# Fitting a helical minibinder to an acidic, loop-rich surface

How does a rigid helix grip a surface built mostly from loops, where carboxylates and exposed backbone lie right beside hydrophobic side chains? Charged groups give up their water reluctantly, so a binder has to offer them partners while also covering the greasy parts. That was the problem posed by this site on indolepyruvate ferredoxin oxidoreductase subunit alpha from an unclassified Streptomyces.

The target sequence, possibly a single domain of the protein: MSYVITASCVDRKDRSCMAACPVDCIDTTDGDRMVYIDAELCIDCGSCLVSCPVDAPKSRGSLDGGEEPFAAINDLWYEDPDAARAEVASHVGEAP

The starting binder, an 89-residue minibinder: NSMSVAERLRIVREVIAAFERIGREHPEKAALFRRLIRGARTMLAGIPSGAISRTTILTLKMVYGLLSRALPGVRDELRRLMRRLMRAQ

Modelled complex:
């Protein structure tokens, strides 16, 4: 099981999680409103959650219904970043 | 996954070879890379039937993480190899 970056990251992008990740599996670009975890590389250690001041990282097994769509969004970003960005906007609204 | 044991081992060897090449290209960090790469080779050599354990995969992920953080310029190449490895398992 892996961790997922959820909506609390959107337009915050603190990035402490990226520094904390021992396997460097969290990535983003300047054009993105959040960071994304690569579930294929994640080792389920939880360091990202501990480090994030807005508690955006969650274990995939502990997502609630409002957070569940973000599992798919994190996974999609590593295949089609533009589609992932559109999904983020769909769930939290357009960028200001 | 449908990939043969031989194909899976080939990918593991490609990952380790990439780690070794990067270590040679960055002699300023040679002591760190030499120790990490030797550890990975020792684990691979300890799997005589070619079975790839969860511990081996975890160790390769940790070496990848250390290398990609220390040398951001190799990150994309190593990430592609690691994703190939994970898809083979």
């Amino acid at each position: 099981m892996s961790y997922v970056i959820t909506a609390s990251c959107v337009d915050r992008k603190d990035r402490s999680c990226m520094a904390a990740c021992p396997v460097d599996c969290i990535d983003t670009t300047d054009g993105d409103r959040m960071v994304y975890i690569d579930a294929e590389l994640c080792i389920d250690c939880g360091s990202c959650l501990v480090s994030c001041p807005v508690d955006a990282p969650k274990s995939r097994g502990s997502l609630d219904g409002g957070e569940e769509p973000f599992a798919a969004i994190n996974d999609l970003w590593y295949e089609d970043p533009d589609a992932a960005r559109a999904e983020v906007a769909s769930h939290v609204g357009e960028a200001p | 996954n449908s990939m043969s044991v031989a194909e899976r081992l080939r990918i593991v060897r490609e990952v380790i070879a990439a780690f070794e090449r990067i270590g040679r290209e960055h002699p300023e960090k040679a002591a760190l890379f030499r120790r990490l790469i030797r550890g990975a080779r020792t684990m691979l050599a300890g799997i005589p039937s070619g079975a790839i354990s969860r511990t081996t995969i975890l160790t390769l992920k940790m070496v990848y993480g250390l290398l990609s953080r220390a040398l951001p310029g190799v990150r994309d190449e190593l990430r592609r190899l690691m994703r190939r490895l994970m898809r083979a398992q």

All structures here were computed, and the effect of each mutation was inferred from those predictions rather than measured.

At the start, the binder's helix 3 lay across the target's Pro22, Val23, Asp24, Leu41 and Ile43. Helix 4 presented arginines to the target's Asp24, Asp27, Asp38, Glu40 and Glu79. Each variant was made from, and compared with, the best design so far, which I call the template. Mutated positions always belong to the binder.

## The binder's scaffold

When introduced into this binder, Lys29→Leu had no predicted effect on binding. Position 29 sat in a loop, and neither lysine nor leucine kept any steady contact with the target. The template stayed as it was.

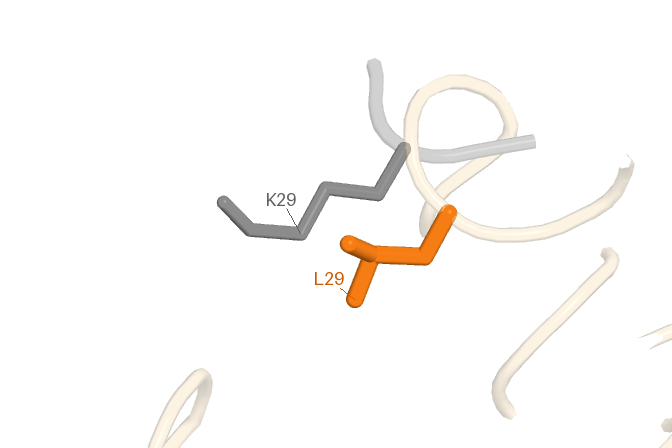
Lys29→Leu, with the old side chain in gray and the new one in orange; target residues, blue in these close-ups, are too distant to appear here. Here and below, any dashes link polar atoms that lie close in one sampled model; the description keeps to bonds found in a majority of the models.

For the binder in complex with the target, Gly39→Ala/Asp76→Arg was modelled as an affinity-neutral change. Position 39 in helix 2 and position 76 in helix 4 had no lasting target contact before or after. Elsewhere, the binder's Lys61 lost its hydrogen bond to the backbone of target Glu40, at no evident net cost. Neither mutation was kept.

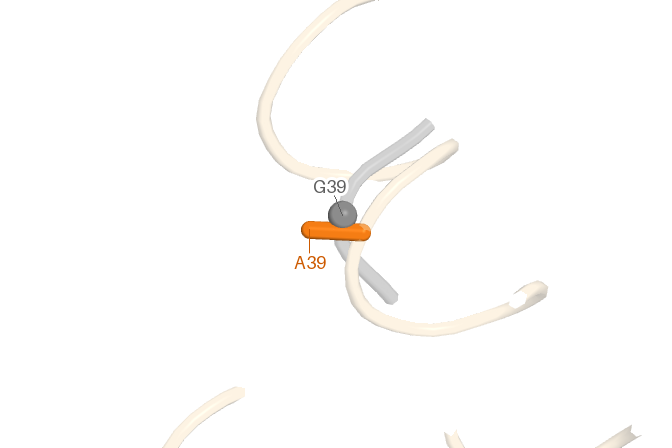
Gly39→Ala, with no target residue near enough to be drawn.

## Helix 3 and the target's loops

Tyr64→Lys is worth a look, because it was predicted to improve binding by a large margin. The tyrosine, in helix 3, had rested against target Val23 and Leu41 and hydrogen-bonded to the backbone of Asp24. Lysine gave up that packing and hydrogen-bonded to the backbone of both Val23 and Asp24. A flexible chain ending in a positive hydrogen-bond donor plausibly suited this acidic loop better than a bulky ring.

Its neighbours adjusted too. The binder's Lys61 picked up target Val23, Arg79 moved from packing against Asp27 to Tyr78, and Asp76 came close to the like-charged Asp27. Binder Arg69 and Arg79 lost backbone hydrogen bonds to Ala19 and Asp24, respectively. This variant became the template.

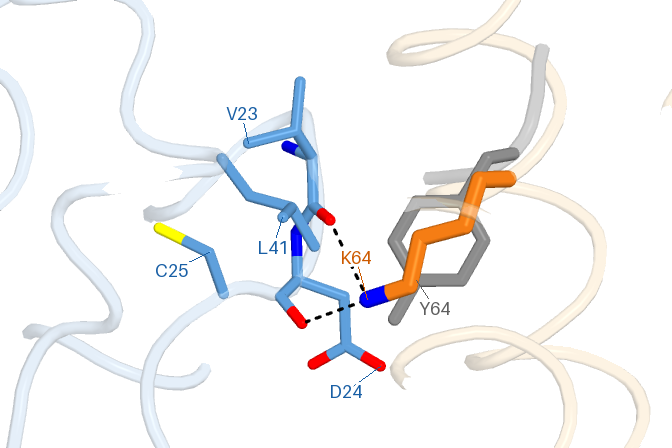
Tyr64→Lys with target Val23, Asp24, Cys25 and Leu41.

Introducing Arg69→Val impaired predicted binding. From helix 3, the arginine had reached the backbone of target Met18 and Cys21 with hydrogen bonds while leaning on Asp24. Valine, short and with no side-chain donor, made no steady contact. The binder's Lys64 gained a salt bridge to Asp24, but that apparently did not replace what was lost, and Arg69 was retained.

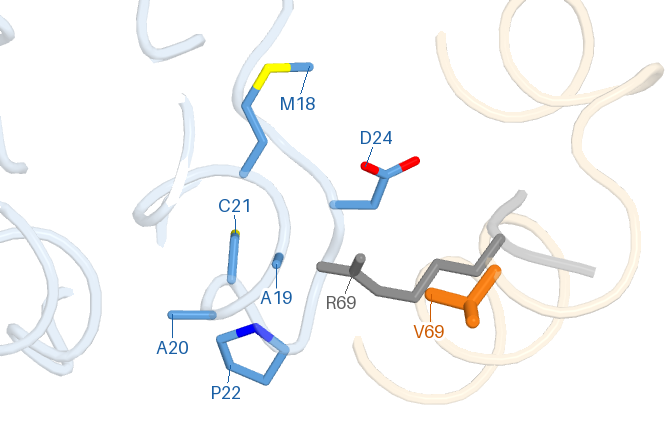
Arg69→Val beside target Met18, Ala19, Ala20, Cys21, Pro22 and Asp24.

The Leu58→Ile/Met62→Leu variant was affinity-neutral in the prediction. Both positions lay on helix 3, facing hydrophobic target residues. Isoleucine sat against Ile43 as leucine had, and Leu62 kept methionine's contact with Pro22 while adding Val23. These conservative swaps seemed to cover the patch about equally well, and the template did not change.

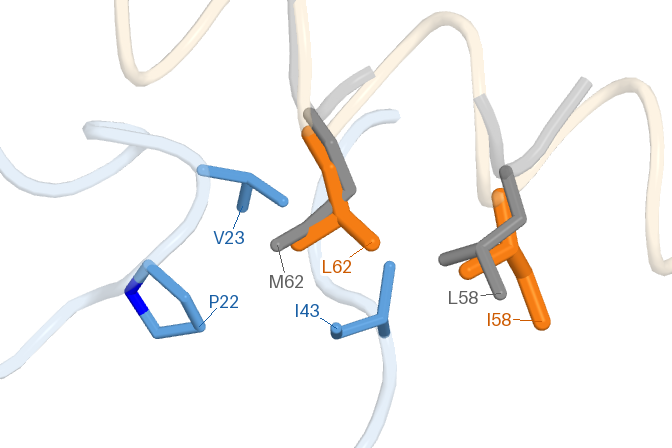
Leu58→Ile/Met62→Leu against target Pro22, Val23 and Ile43.

Leu58→Lys is instructive because it didn't move predicted binding, despite putting a charge in place of a hydrophobe. Lysine still packed against target Ile43, presumably using its methylene groups while the amine stayed in water. The template kept its leucine.

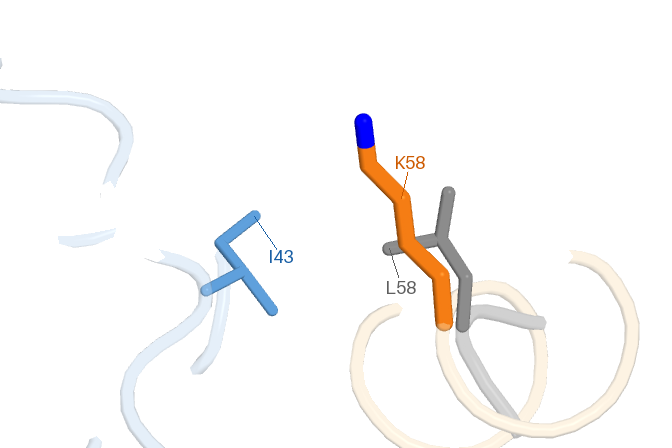
Leu58→Lys next to target Ile43.

## Helices 3 and 4, on and off the binding face

When introduced together, Leu66→Arg/Glu77→Arg improved predicted binding. Neither position 66 in helix 3 nor position 77 in helix 4 held a steady target contact, before or after, so the contacts do not explain the gain. The pair made the binder more positive, which might favor an acidic partner, although the earlier variant containing Asp76→Arg had also added positive charge without benefit. Neither mutation was tested alone, and both went into the new template.

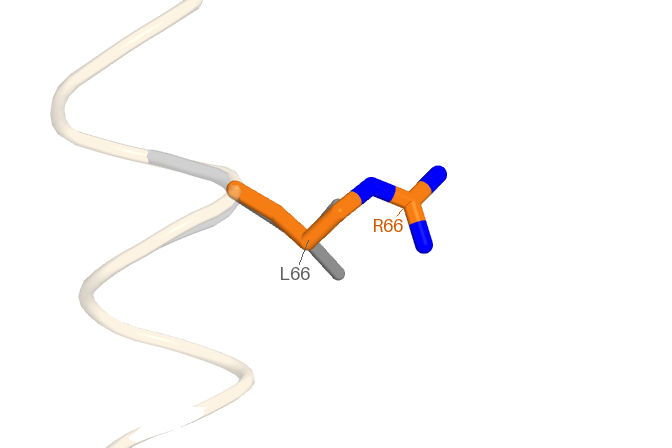
Leu66→Arg, with no target residue within drawing range.

Arg83→Leu was a strongly affinity-reducing change in the modelled complex. This helix 4 arginine had formed salt bridges with target Asp38, Glu40 and Glu79, and also packed against Glu40. With leucine, the binder could no longer be placed on the target with confidence, so its new contacts could not be read. The likely reason is that a cluster of carboxylates had lost its central counter-charge and was offered a hydrocarbon instead. Arg83 stayed.

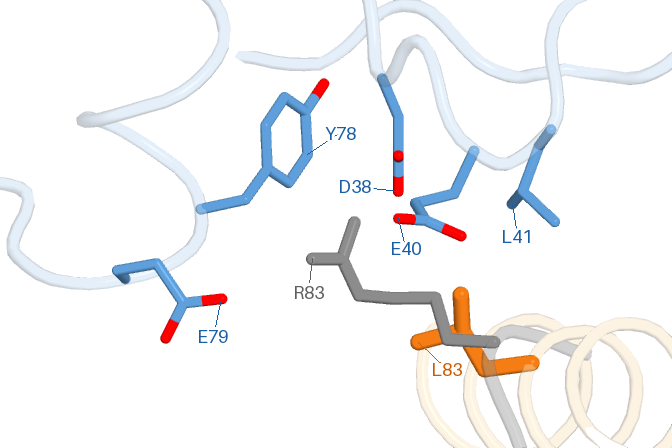
Arg83→Leu among target Asp38, Glu40, Leu41, Tyr78 and Glu79.

## Helix 3 at Asp24 and the hydrophobic patch

Met62→Leu, now made alone, is worth noting because it left predicted binding about where it was. Leucine again touched both Pro22 and Val23 on the target, where methionine had touched only Pro22. The extra contact brought no clear advantage, and the mutation was not carried forward.

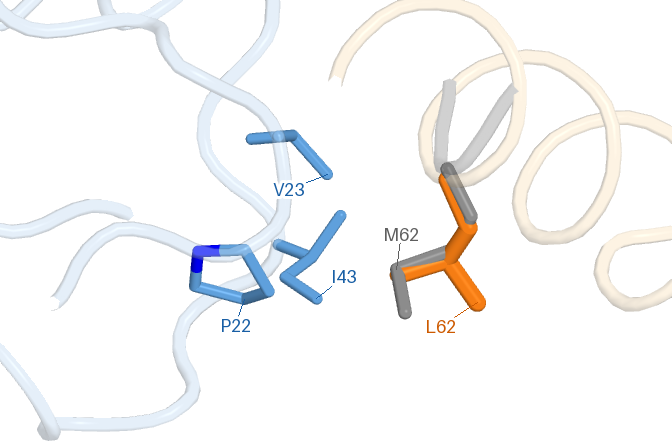
Met62→Leu near target Pro22, Val23 and Ile43.

Placed in this binder, Ser68→His severely impaired predicted binding. Serine had hydrogen-bonded to target Asp24, and histidine kept such a bond while also pressing against that residue. The binder's Arg69 gained a salt bridge to Asp24, whereas Arg75 lost its hydrogen bond to the backbone of Ile26. Those changes alone hardly account for so large a drop. My inference is that the ring crowded a closely fitted polar network that had room for a hydroxyl. Serine remained in the template.

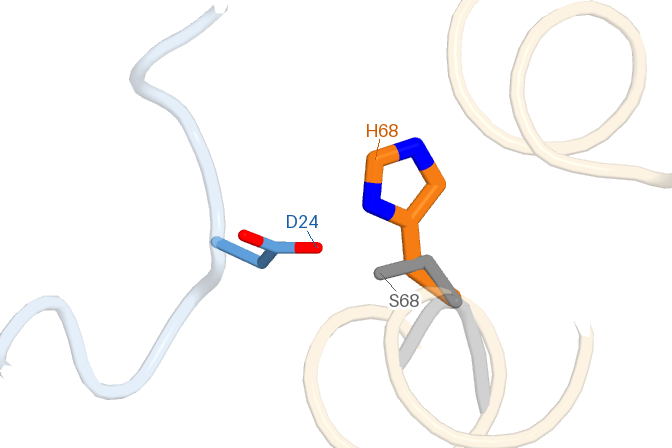
Ser68→His facing target Asp24.

For the complex, Lys61→Val/Met62→Ala was computed to be a sharply affinity-reducing change. Lys61 had been doing double duty, lying against target Val23, Leu41 and Ile43 while hydrogen-bonding to the backbone of Glu40 and Leu41. Valine retained only the Val23 contact. Next door, methionine's packing on Pro22 dwindled to alanine's faint brush with Pro22 and Val23. Shortening both side chains probably left the patch poorly covered and the backbone without its donor, though the blame cannot be divided between them. The variant was dropped.

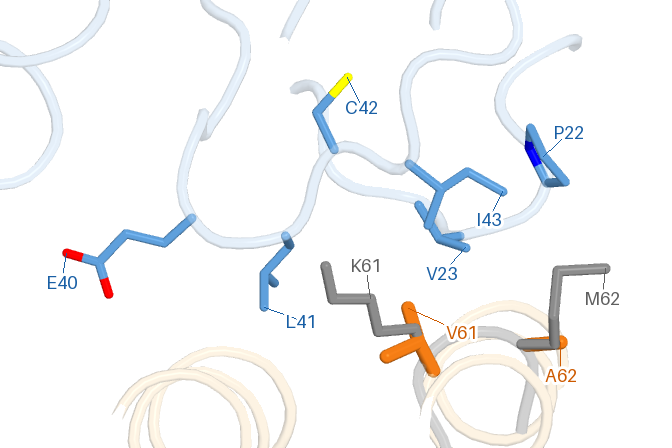
Lys61→Val/Met62→Ala with target Pro22, Val23, Glu40, Leu41, Cys42 and Ile43.

Met62→Phe deserves a look because it didn't shift predicted binding, even with a much bulkier side chain. The ring extended the contact from target Pro22 to Val23 and Ile43, while the binder's Lys61 lost its own contact with Ile43. Phenylalanine may simply have taken over surface that was already covered. Methionine stayed.

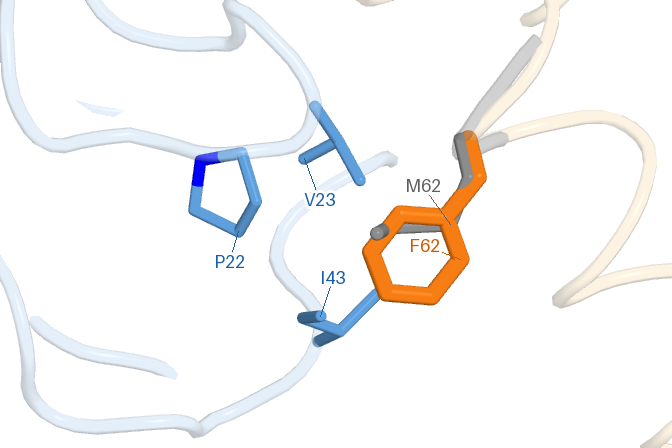
Met62→Phe over target Pro22, Val23 and Ile43.

## Around Leu41 and Ile43

When introduced into the template, Met82→Leu had no appreciable effect on predicted binding. Both side chains reached from helix 4 to target Leu41, and in the variant the binder's Arg79 and Arg83 also settled against that residue. Either hydrophobe appeared adequate, and the template was unchanged.

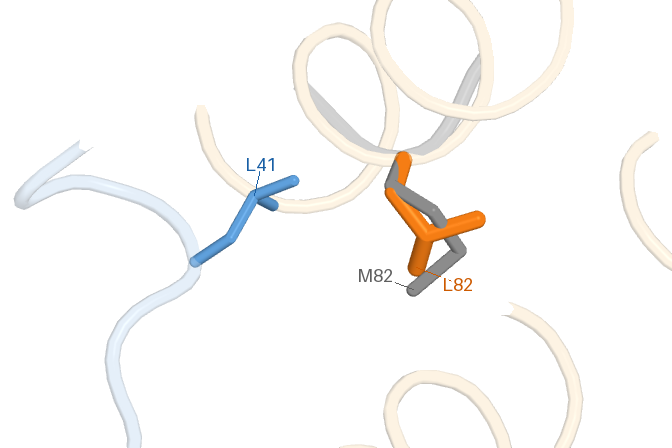
Met82→Leu against target Leu41.

The Leu58→Tyr variant was likewise modelled as affinity-neutral and was not kept. Tyrosine lay against target Ile43, just as leucine, isoleucine and lysine had. Such tolerance suggests a partly exposed edge position, where some nonpolar surface was enough and its shape mattered little.

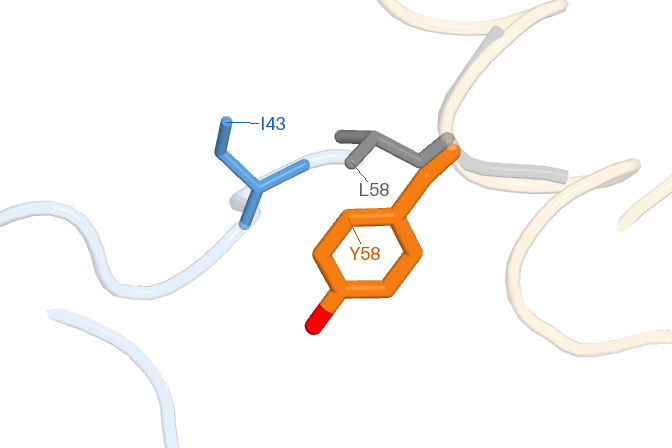
Leu58→Tyr beside target Ile43.

## Helix 4 and the carboxylates

Arg75→Val/Met82→Val merits attention because it greatly impaired predicted binding. Arg75 had formed salt bridges with target Asp24 and Asp27 and a hydrogen bond to the backbone of Ile26, while Met82 had covered Leu41. The variant yielded no trustworthy bound arrangement. Losing the arginine's charge is an appealing explanation, but valine is also short for reaching Leu41 and a mediocre helix former, so either mutation or both could have been responsible. Neither was adopted.

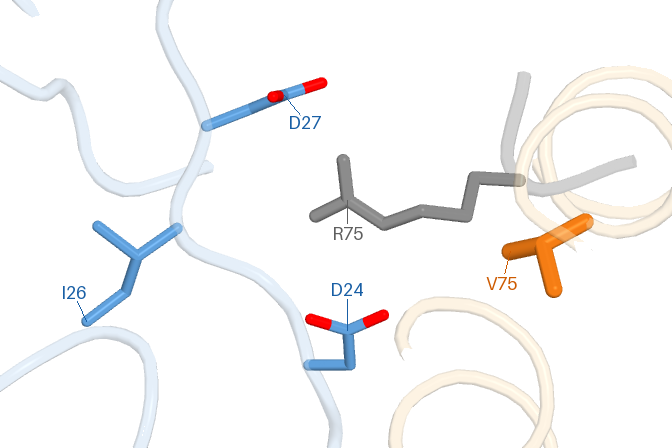
Arg75→Val, with the variant laid onto the template's pose, near target Asp24, Ile26 and Asp27.

Introducing Met86→Lys weakened predicted binding. The methionine, late in helix 4, had only grazed target Glu40 and Leu41. Lysine packed against Glu40 and formed a salt bridge with it, which looks attractive in isolation. However, the binder's Arg83 lost its bridge to Glu40, and Arg87 lost its bridges to Glu40 and Glu79. The newcomer seems to have competed for a carboxylate that already had partners. Met86 was retained.

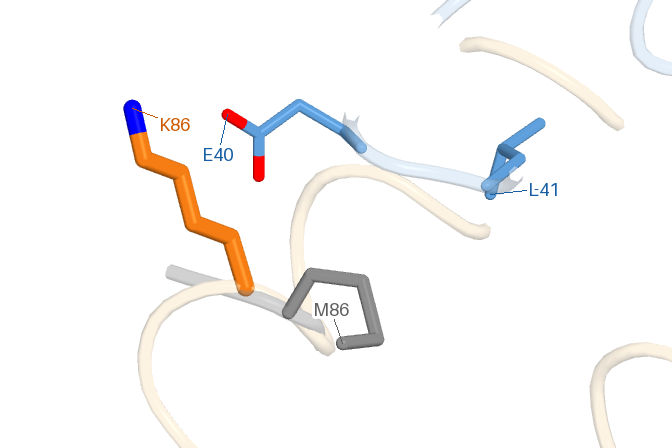
Met86→Lys with target Glu40 and Leu41.

## The binder's loop at position 29

On the current template, Lys29→Leu was predicted to be an affinity-enhancing change, although it had been neutral in the starting design. Neither side chain made steady contact with the target, and the only new interaction was between binder Met62 and target Val23. A subtle adjustment of the scaffold is possible, but the contacts offer no clear explanation. The mutation was carried forward.

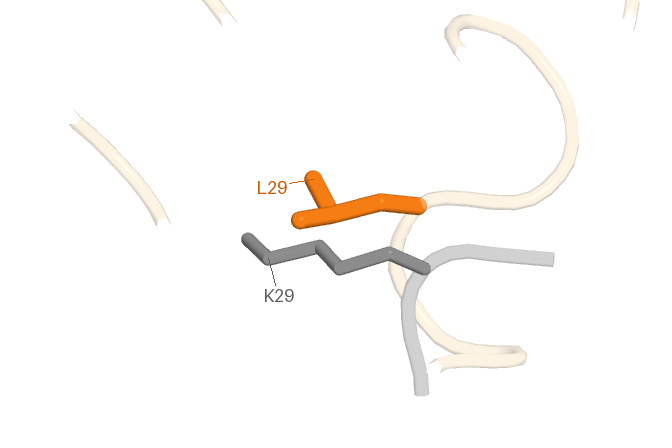
Lys29→Leu, with the previous binder laid onto the new pose and no target residue close enough to show.

## What this target wants

The best design combined Lys29→Leu/Tyr64→Lys/Leu66→Arg/Glu77→Arg. Its predicted binding was far better than that of the starting binder, and its interface was modelled with confidence.

Its sequence: NSMSVAERLRIVREVIAAFERIGREHPELAALFRRLIRGARTMLAGIPSGAISRTTILTLKMVKGRLSRALPGVRDRLRRLMRRLMRAQ

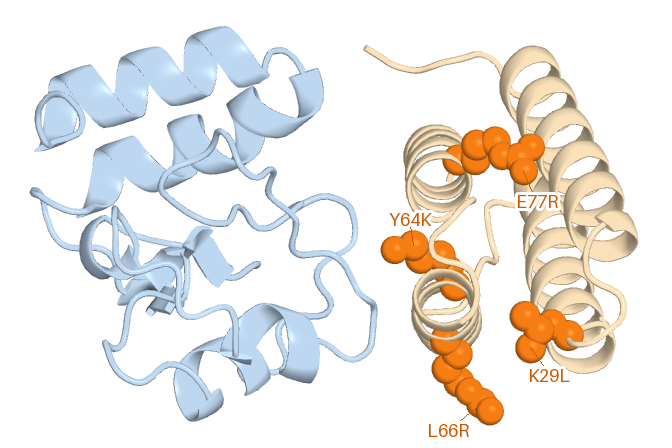
The whole final complex, with the target in pale blue, the binder in pale orange and the side chains that differ from the start as orange spheres.

The predictions favored long, positively charged side chains placed where they could reach the target's carboxylates and loop backbone. The clearest single-mutation evidence was for binder Lys64 at the Val23 and Asp24 backbone, Arg69 at the Met18 and Cys21 backbone, and Arg83 amid Asp38, Glu40 and Glu79. Lys61 and Arg75 also looked important, though each was replaced only as part of a pair. Arg87 supported the Glu40 and Glu79 network but was never mutated. Beside target Asp24, position 68 favored small, hydrogen-bonding serine over histidine.

The hydrophobic contacts were more forgiving. Binder position 62 accepted methionine, leucine or phenylalanine over Pro22, position 82 accepted methionine or leucine at Leu41, and position 58 tolerated every replacement tried at Ile43. None of those swaps brought a clear predicted gain. Leu29 and the Arg66/Arg77 pair were favored without steady target contacts, so they may not transfer to another scaffold.

The predictions argue against replacing the basic anchors with short hydrophobes, shrinking positions 61 and 62 together, crowding Asp24 from position 68, or adding a lysine at 86 to compete for Glu40. At the interface, they favored a positive charge where it found a partner without taking one from a neighbour.